Scientist: The target is a bacterial DUF721 domain-containing protein: MPKPTPMKPTPVHKAVEALLRDKKYQKGLRLALIEERWAEIVGEQIAKYAHVQGLEKGRLLIQCDHDVWRATLHHTKPELLGRIEQVVGKGIVKEIFLN

The starting nanobody, numbered sequentially like the target, is: QVQLVETGGGLVQPGGSLRLSCTASGFTFSLSAMTWYRQAPGKQRELVAVIDSDGSDTNYTDSVRGRFTISRDNTKNMVYLQMNSLKPEDTAVYYCNVLFSNSWGQGTQVTVSS

All structures and binding effects here are computed predictions, not measurements.

What happens with the binder's aspartate 57 to glutamate and leucine 99 to tyrosine?

Colleague: That mutant is a predicted loss. Neither it nor the starting design has a reliable placement on the target, so contacts cannot explain the difference. The start stays.

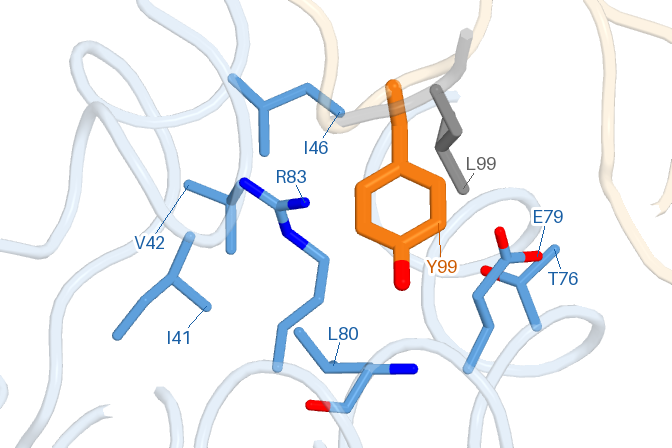
Leucine 99 to tyrosine near target Ile46, Thr76 and Glu79, with old side chains gray, new ones orange and target residues blue. Each close-up shows one of several predicted models, with close polar atoms joined by dashes; only those that persist from model to model count as bonds in the text.

Scientist: And asparagine 59 to valine, in CDR2?

Colleague: A large predicted gain, making this the best design so far. The binder now settles into a defined position, with Val59 against the target's helical Ala71 and His75. A small nonpolar side chain probably suits that surface because, unlike an amide, it needs no hydrogen-bond partners when covered.

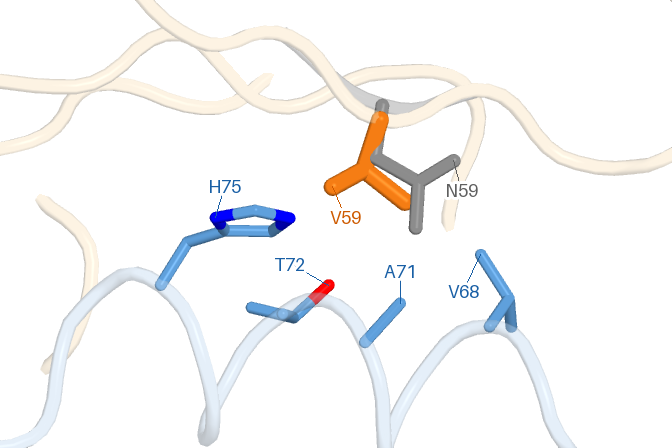
Asparagine 59 to valine, beside target Ala71 and His75.

Scientist: What about serine 32 to arginine, in CDR1?

Colleague: The predicted loss is large, so serine stays. Ser32 only grazes the target's Glu79, whereas arginine lies against it and forms a salt bridge. That looks favorable, and the contacts leave the loss unexplained.

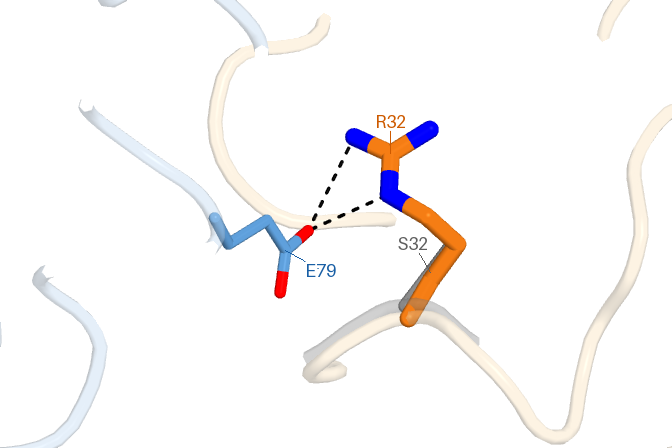
Serine 32 to arginine, beside target Glu79.

Scientist: Suppose we combine leucine 31 to asparagine, leucine 99 to asparagine and phenylalanine 100 to leucine.

Colleague: That brings a large predicted loss, with no dependable binding position. Leu31 hardly reaches the target, but in CDR3, Leu99 rests on target Ile46 and Thr76, and Phe100 sits among Val42, Ile46, Leu73, Glu79, Leu80 and Arg83. Losing nonpolar bulk there may matter, though the swaps cannot be separated.

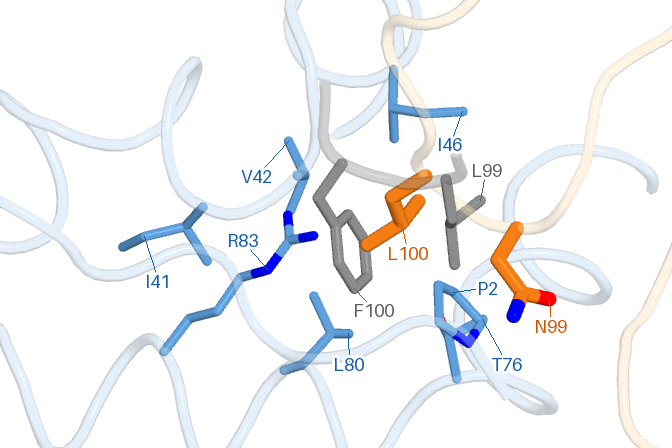
Phenylalanine 100 to leucine and leucine 99 to asparagine, near target Val42, Ile46, Thr76 and Leu80.

Scientist: How does phenylalanine 100 to alanine fare alone?

Colleague: It gives a large predicted loss, and the binder no longer docks convincingly. A methyl group cannot span the largely hydrophobic pocket between the target's helices, which suggests that the ring is an anchor.

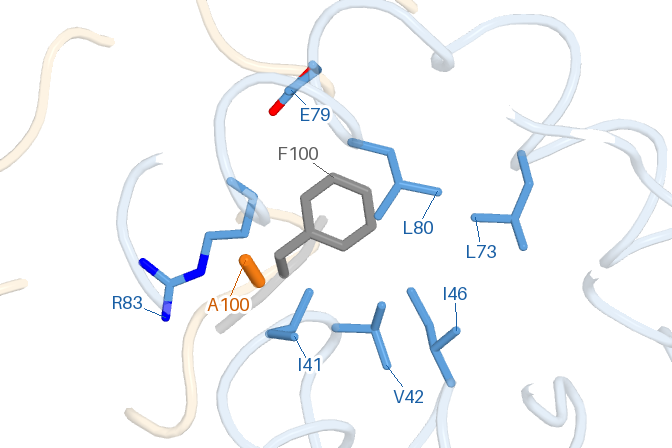
Phenylalanine 100 to alanine, overlaid on the earlier design's pose near target Val42, Ile46, Leu73 and Leu80.

Scientist: And phenylalanine 100 to leucine with asparagine 102 to glutamine?

Colleague: Another large predicted loss, with the placement uncertain. The binder's Asn102 hydrogen-bonds to the backbone of target Ala39 and Glu44. Glutamine keeps the amide but holds it farther out, perhaps spoiling that geometry, although the missing ring could be enough.

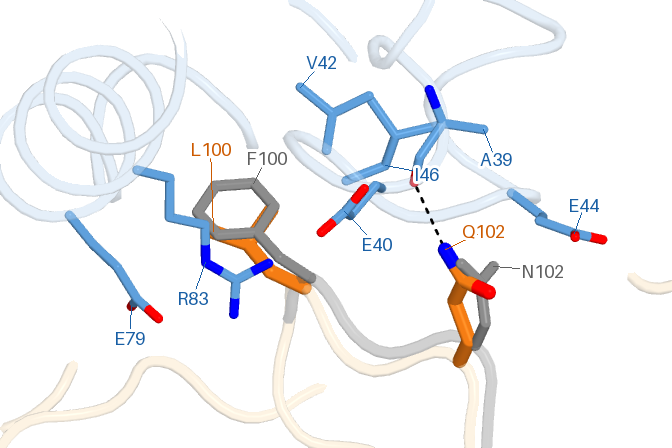
Phenylalanine 100 to leucine and asparagine 102 to glutamine, near target Ala39, Val42, Glu44 and Ile46.

Scientist: What of valine 59 to phenylalanine plus asparagine 102 to histidine?

Colleague: This mutant shows a large predicted loss and finds no reliable position. Phenylalanine may crowd the target's Ala71 and His75, or histidine may miss the backbone that asparagine reaches. The best design so far is unchanged.

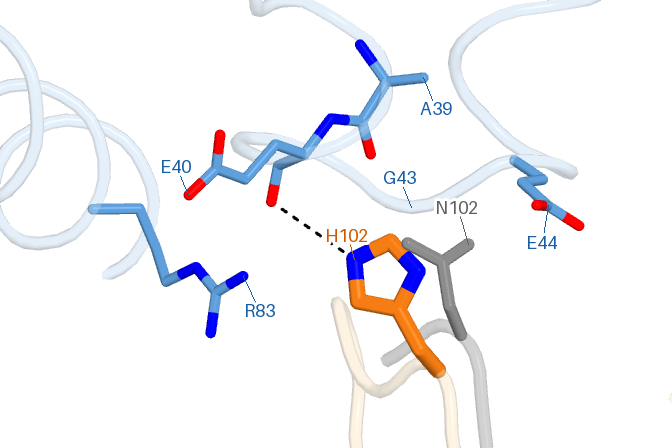
Asparagine 102 to histidine, near target Ala39, Gly43 and Glu44.

Scientist: Take serine 32 to arginine, aspartate 57 to serine and serine 101 to threonine together.

Colleague: They yield a predicted gain, and all three enter the best design so far. Arg32 forms a salt bridge with target Glu79, Ser57 touches His75 as aspartate does, and Thr101 brushes Val42 and Gly43. The binder's Leu99 adds contact with target Thr72, and Phe100 with Thr76, while contacts with Gln45 and Gly43 drop elsewhere. Arginine alone is unfavorable, so its companions seem to matter, though neither is isolated.

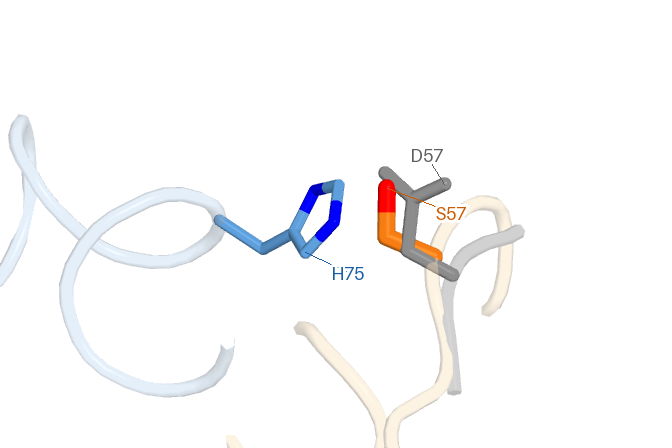
Aspartate 57 to serine, beside target His75.

Scientist: What does valine 59 to glutamate do?

Colleague: It comes out as a predicted loss, so valine remains. Glutamate keeps the contact with target Ala71 and adds a hydrogen bond to His75. That bond may not repay the cost of partly removing a charged group from water.

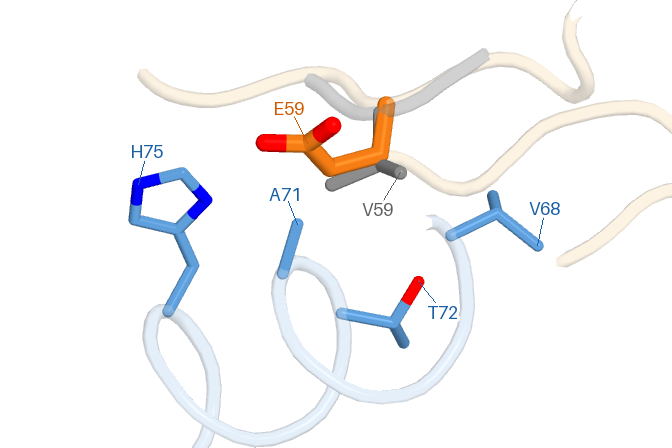
Valine 59 to glutamate, beside target Ala71 and His75.

Scientist: How about leucine 31 to phenylalanine, alanine 33 to phenylalanine and phenylalanine 100 to tyrosine?

Colleague: Together they produce a large predicted loss and no trustworthy docking. The binder's Ala33 hydrogen-bonds through its backbone to target Glu79, a close approach that a ring might obstruct. Tyrosine could also push a hydroxyl into the nonpolar pocket, but no single swap can be blamed.

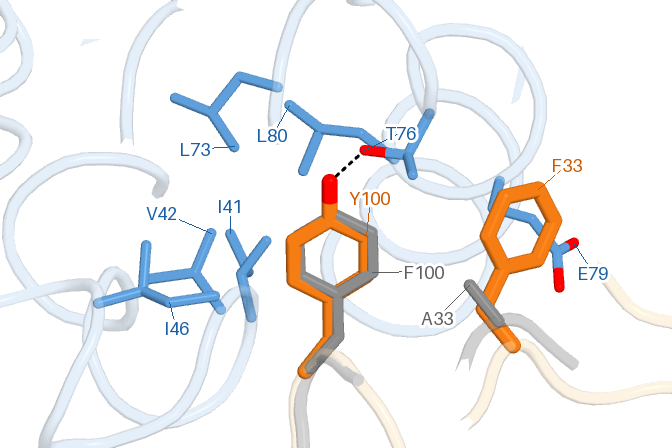
Phenylalanine 100 to tyrosine and alanine 33 to phenylalanine, near target Val42, Leu73, Glu79 and Leu80.

Scientist: And asparagine 102 to leucine by itself?

Colleague: A large predicted loss follows. Leucine lies against the target's Gly43 and Glu44, but the hydrogen bond to the Glu44 backbone disappears, as does the contact between binder Phe100 and target Thr76. The two side chains are similar in size, so the amide appears to be what counts.

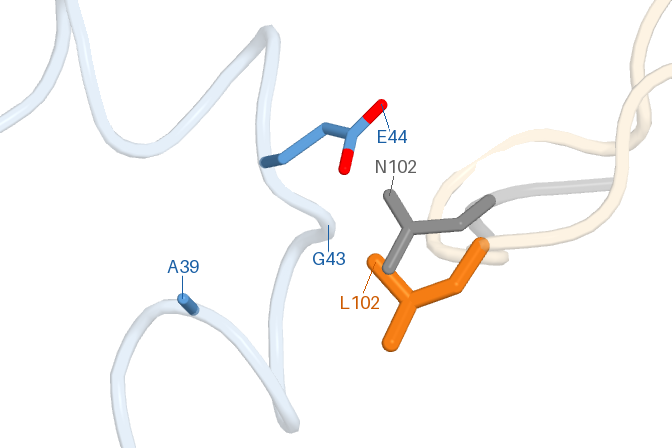
Asparagine 102 to leucine, beside target Gly43 and Glu44.

Scientist: What about phenylalanine 100 to leucine, with no other swap?

Colleague: That is a large predicted loss on its own, leaving the binder without a clear position. Being hydrophobic is apparently not enough. The pocket seems to need the reach and flat face of the ring.

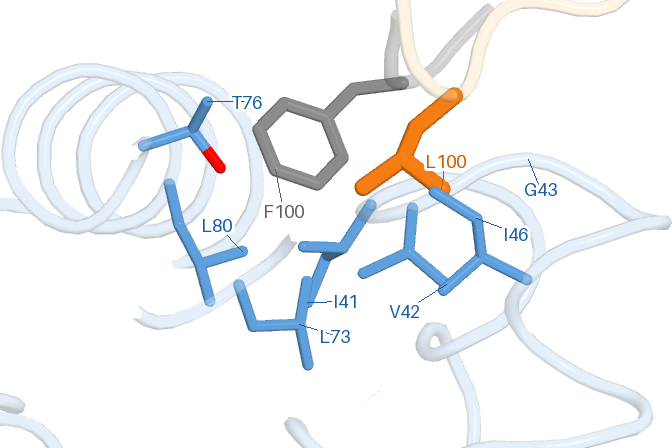
Phenylalanine 100 to leucine, overlaid on the earlier design's pose near target Val42, Ile46, Leu73 and Leu80.

Scientist: And leucine 31 to glutamine with phenylalanine 100 to glutamate?

Colleague: The pair makes a large predicted loss, and the docking becomes unreliable. Leu31 only skims target Glu79, so the likelier cause is replacing the ring with a negative charge among nonpolar side chains.

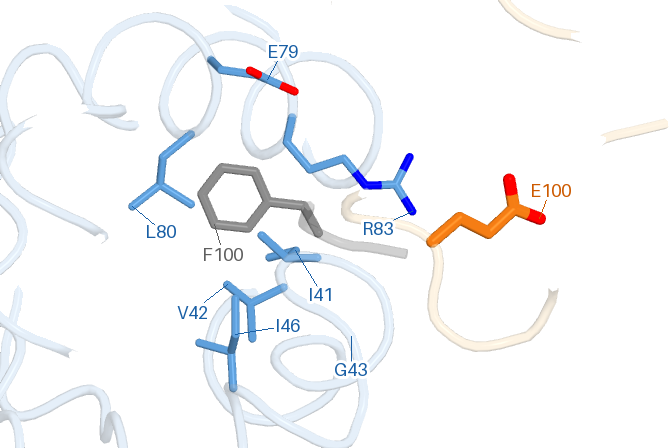
Phenylalanine 100 to glutamate, overlaid on the earlier design's pose near target Val42, Ile46, Glu79 and Leu80.

Scientist: Consider arginine 32 to histidine, alanine 33 to histidine and phenylalanine 100 to arginine.

Colleague: Here too the predicted loss is large, with no settled placement. Both CDR1 residues that hold target Glu79 change, and a positive charge replaces the ring near target Arg83. Any of these could contribute.

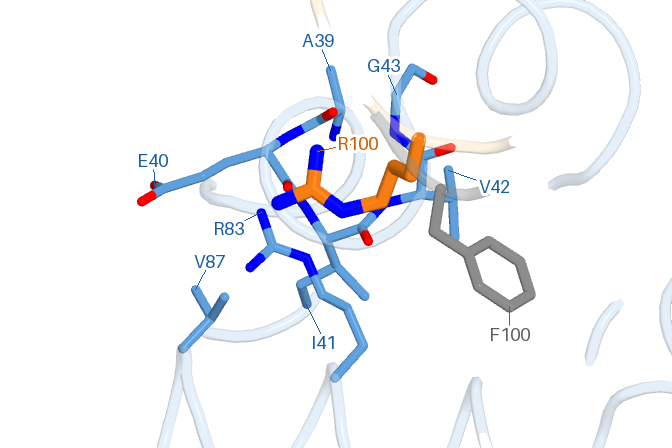
Phenylalanine 100 to arginine, overlaid on the earlier design's pose near target Val42 and Arg83.

Scientist: What comes of arginine 32 to histidine, leucine 99 to asparagine and asparagine 102 to tyrosine?

Colleague: A large predicted loss, and no convincing position even with Phe100 intact. The swaps replace the residues that bridge to target Glu79, cover Ile46, Thr72 and Thr76, and bond to the Glu44 backbone. The anchor probably needs such support.

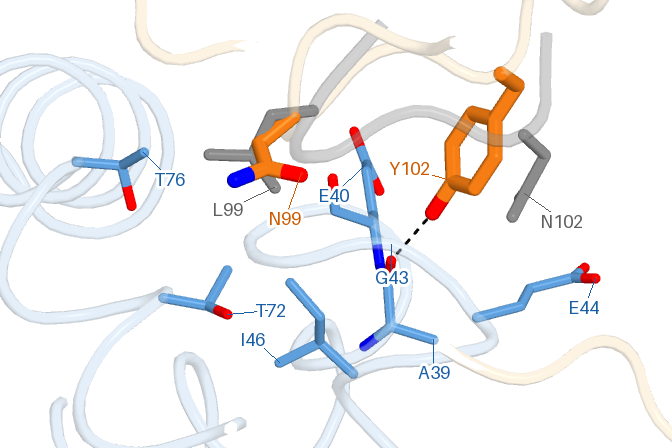
Leucine 99 to asparagine and asparagine 102 to tyrosine, near target Glu44, Ile46, Thr72 and Thr76.

Scientist: And leucine 31 to glutamine with valine 50 to leucine?

Colleague: This mutant registers a predicted gain and becomes the best design so far. Gln31, like leucine, only grazes target Glu79. In CDR2, Val50 touches target Thr72, while the longer leucine also reaches Thr76, although binder Leu99 loses Thr72. Better coverage of that helix is a plausible reason, but either swap could contribute.

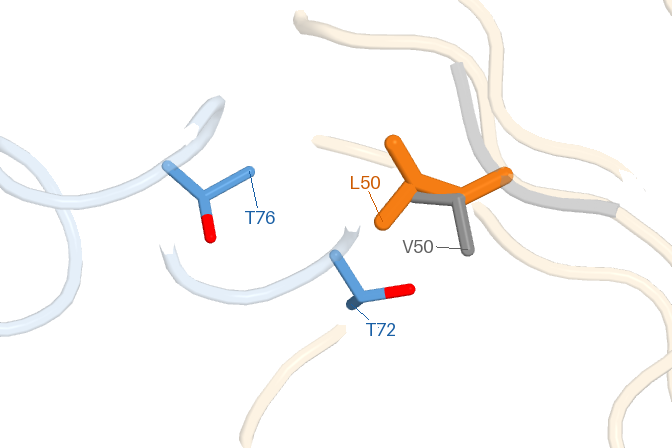
Valine 50 to leucine, beside target Thr72 and Thr76.

Scientist: What happens with leucine 50 to valine and serine 57 to leucine?

Colleague: They cause a large predicted loss and are not kept. Val50 falls short of target Thr76, Leu57 meets His75 just as serine does, and binder Phe100 loses target Arg83. This fits a preference for leucine at 50, though extra bulk at 57 may also hurt.

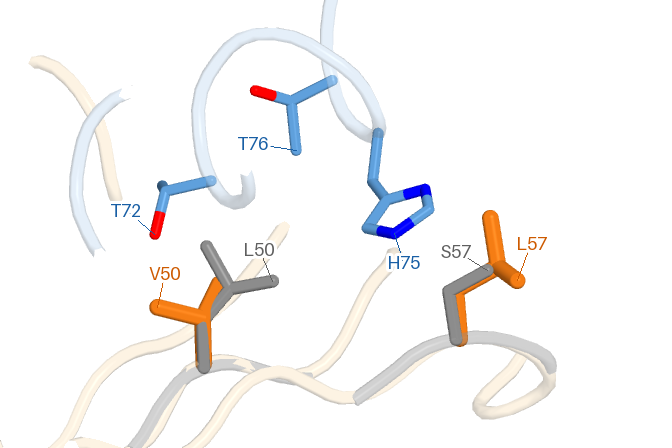
Leucine 50 to valine and serine 57 to leucine, near target Thr72, His75 and Thr76.

Scientist: And leucine 99 to phenylalanine with threonine 101 to serine?

Colleague: The result is a large predicted loss. Leu99 touches only target Thr76, while phenylalanine adds Ile46, Trp69, Thr72 and Leu73. However, binder Phe100 loses Ile46, Arg32 nears the like-charged target Arg83, and Ser101, Val2 and Phe27 meet target Met7. The added contacts may come at the price of a shifted fit.

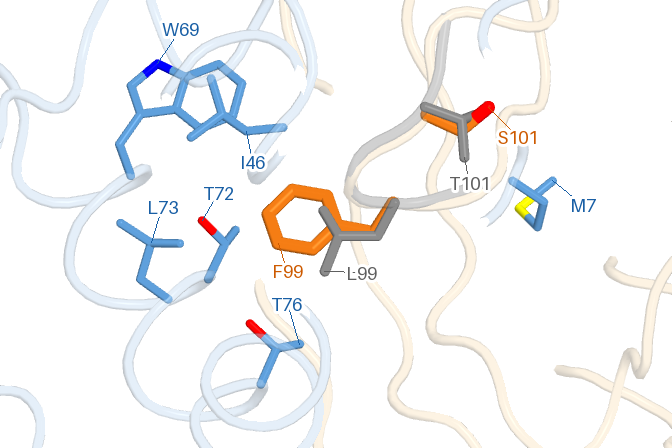
Leucine 99 to phenylalanine and threonine 101 to serine, with the old binder overlaid on the new pose near target Met7, Ile46, Trp69 and Thr76.

Scientist: Which design is best overall?

Colleague: The one carrying Gln31, Arg32, Leu50, Ser57, Val59 and Thr101, a large predicted gain over the start with a confidently modelled interface. Its sequence is: QVQLVETGGGLVQPGGSLRLSCTASGFTFSQRAMTWYRQAPGKQRELVALIDSDGSSTVYTDSVRGRFTISRDNTKNMVYLQMNSLKPEDTAVYYCNVLFTNSWGQGTQVTVSS

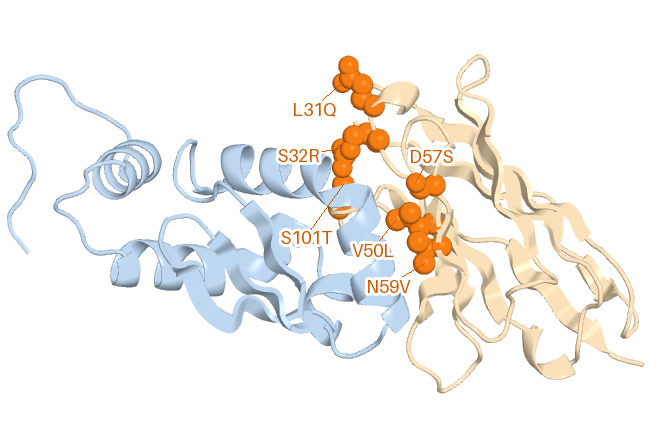
The final complex, with the target pale blue, the binder pale orange and side chains that differ from the start as orange spheres.

Scientist: So what does this target want from a binder?

Colleague: The predictions favor phenylalanine at binder position 100, in the pocket lined by target Val42, Ile46, Leu73 and Leu80, and asparagine at 102, bonded to the Glu44 backbone. Along the helix from target Ala71 to Thr76, they favor modest nonpolar side chains, Val59, Leu50 and Leu99, with a small Ser57 beside His75. Binder Ala33 and Arg32 hold target Glu79, though arginine is favored only alongside other swaps. The framework's Tyr37, Gln44, Arg45, Leu47 and Trp104 meet target Gln45, Tyr49, Val68 and Trp69, but no mutant probes them.

The predictions argue against shrinking the ring at 100, removing the amide at 102 or putting glutamate at 59. Less certainly, they discourage polar groups at 100 and extra bulk at 33, 57 or 99.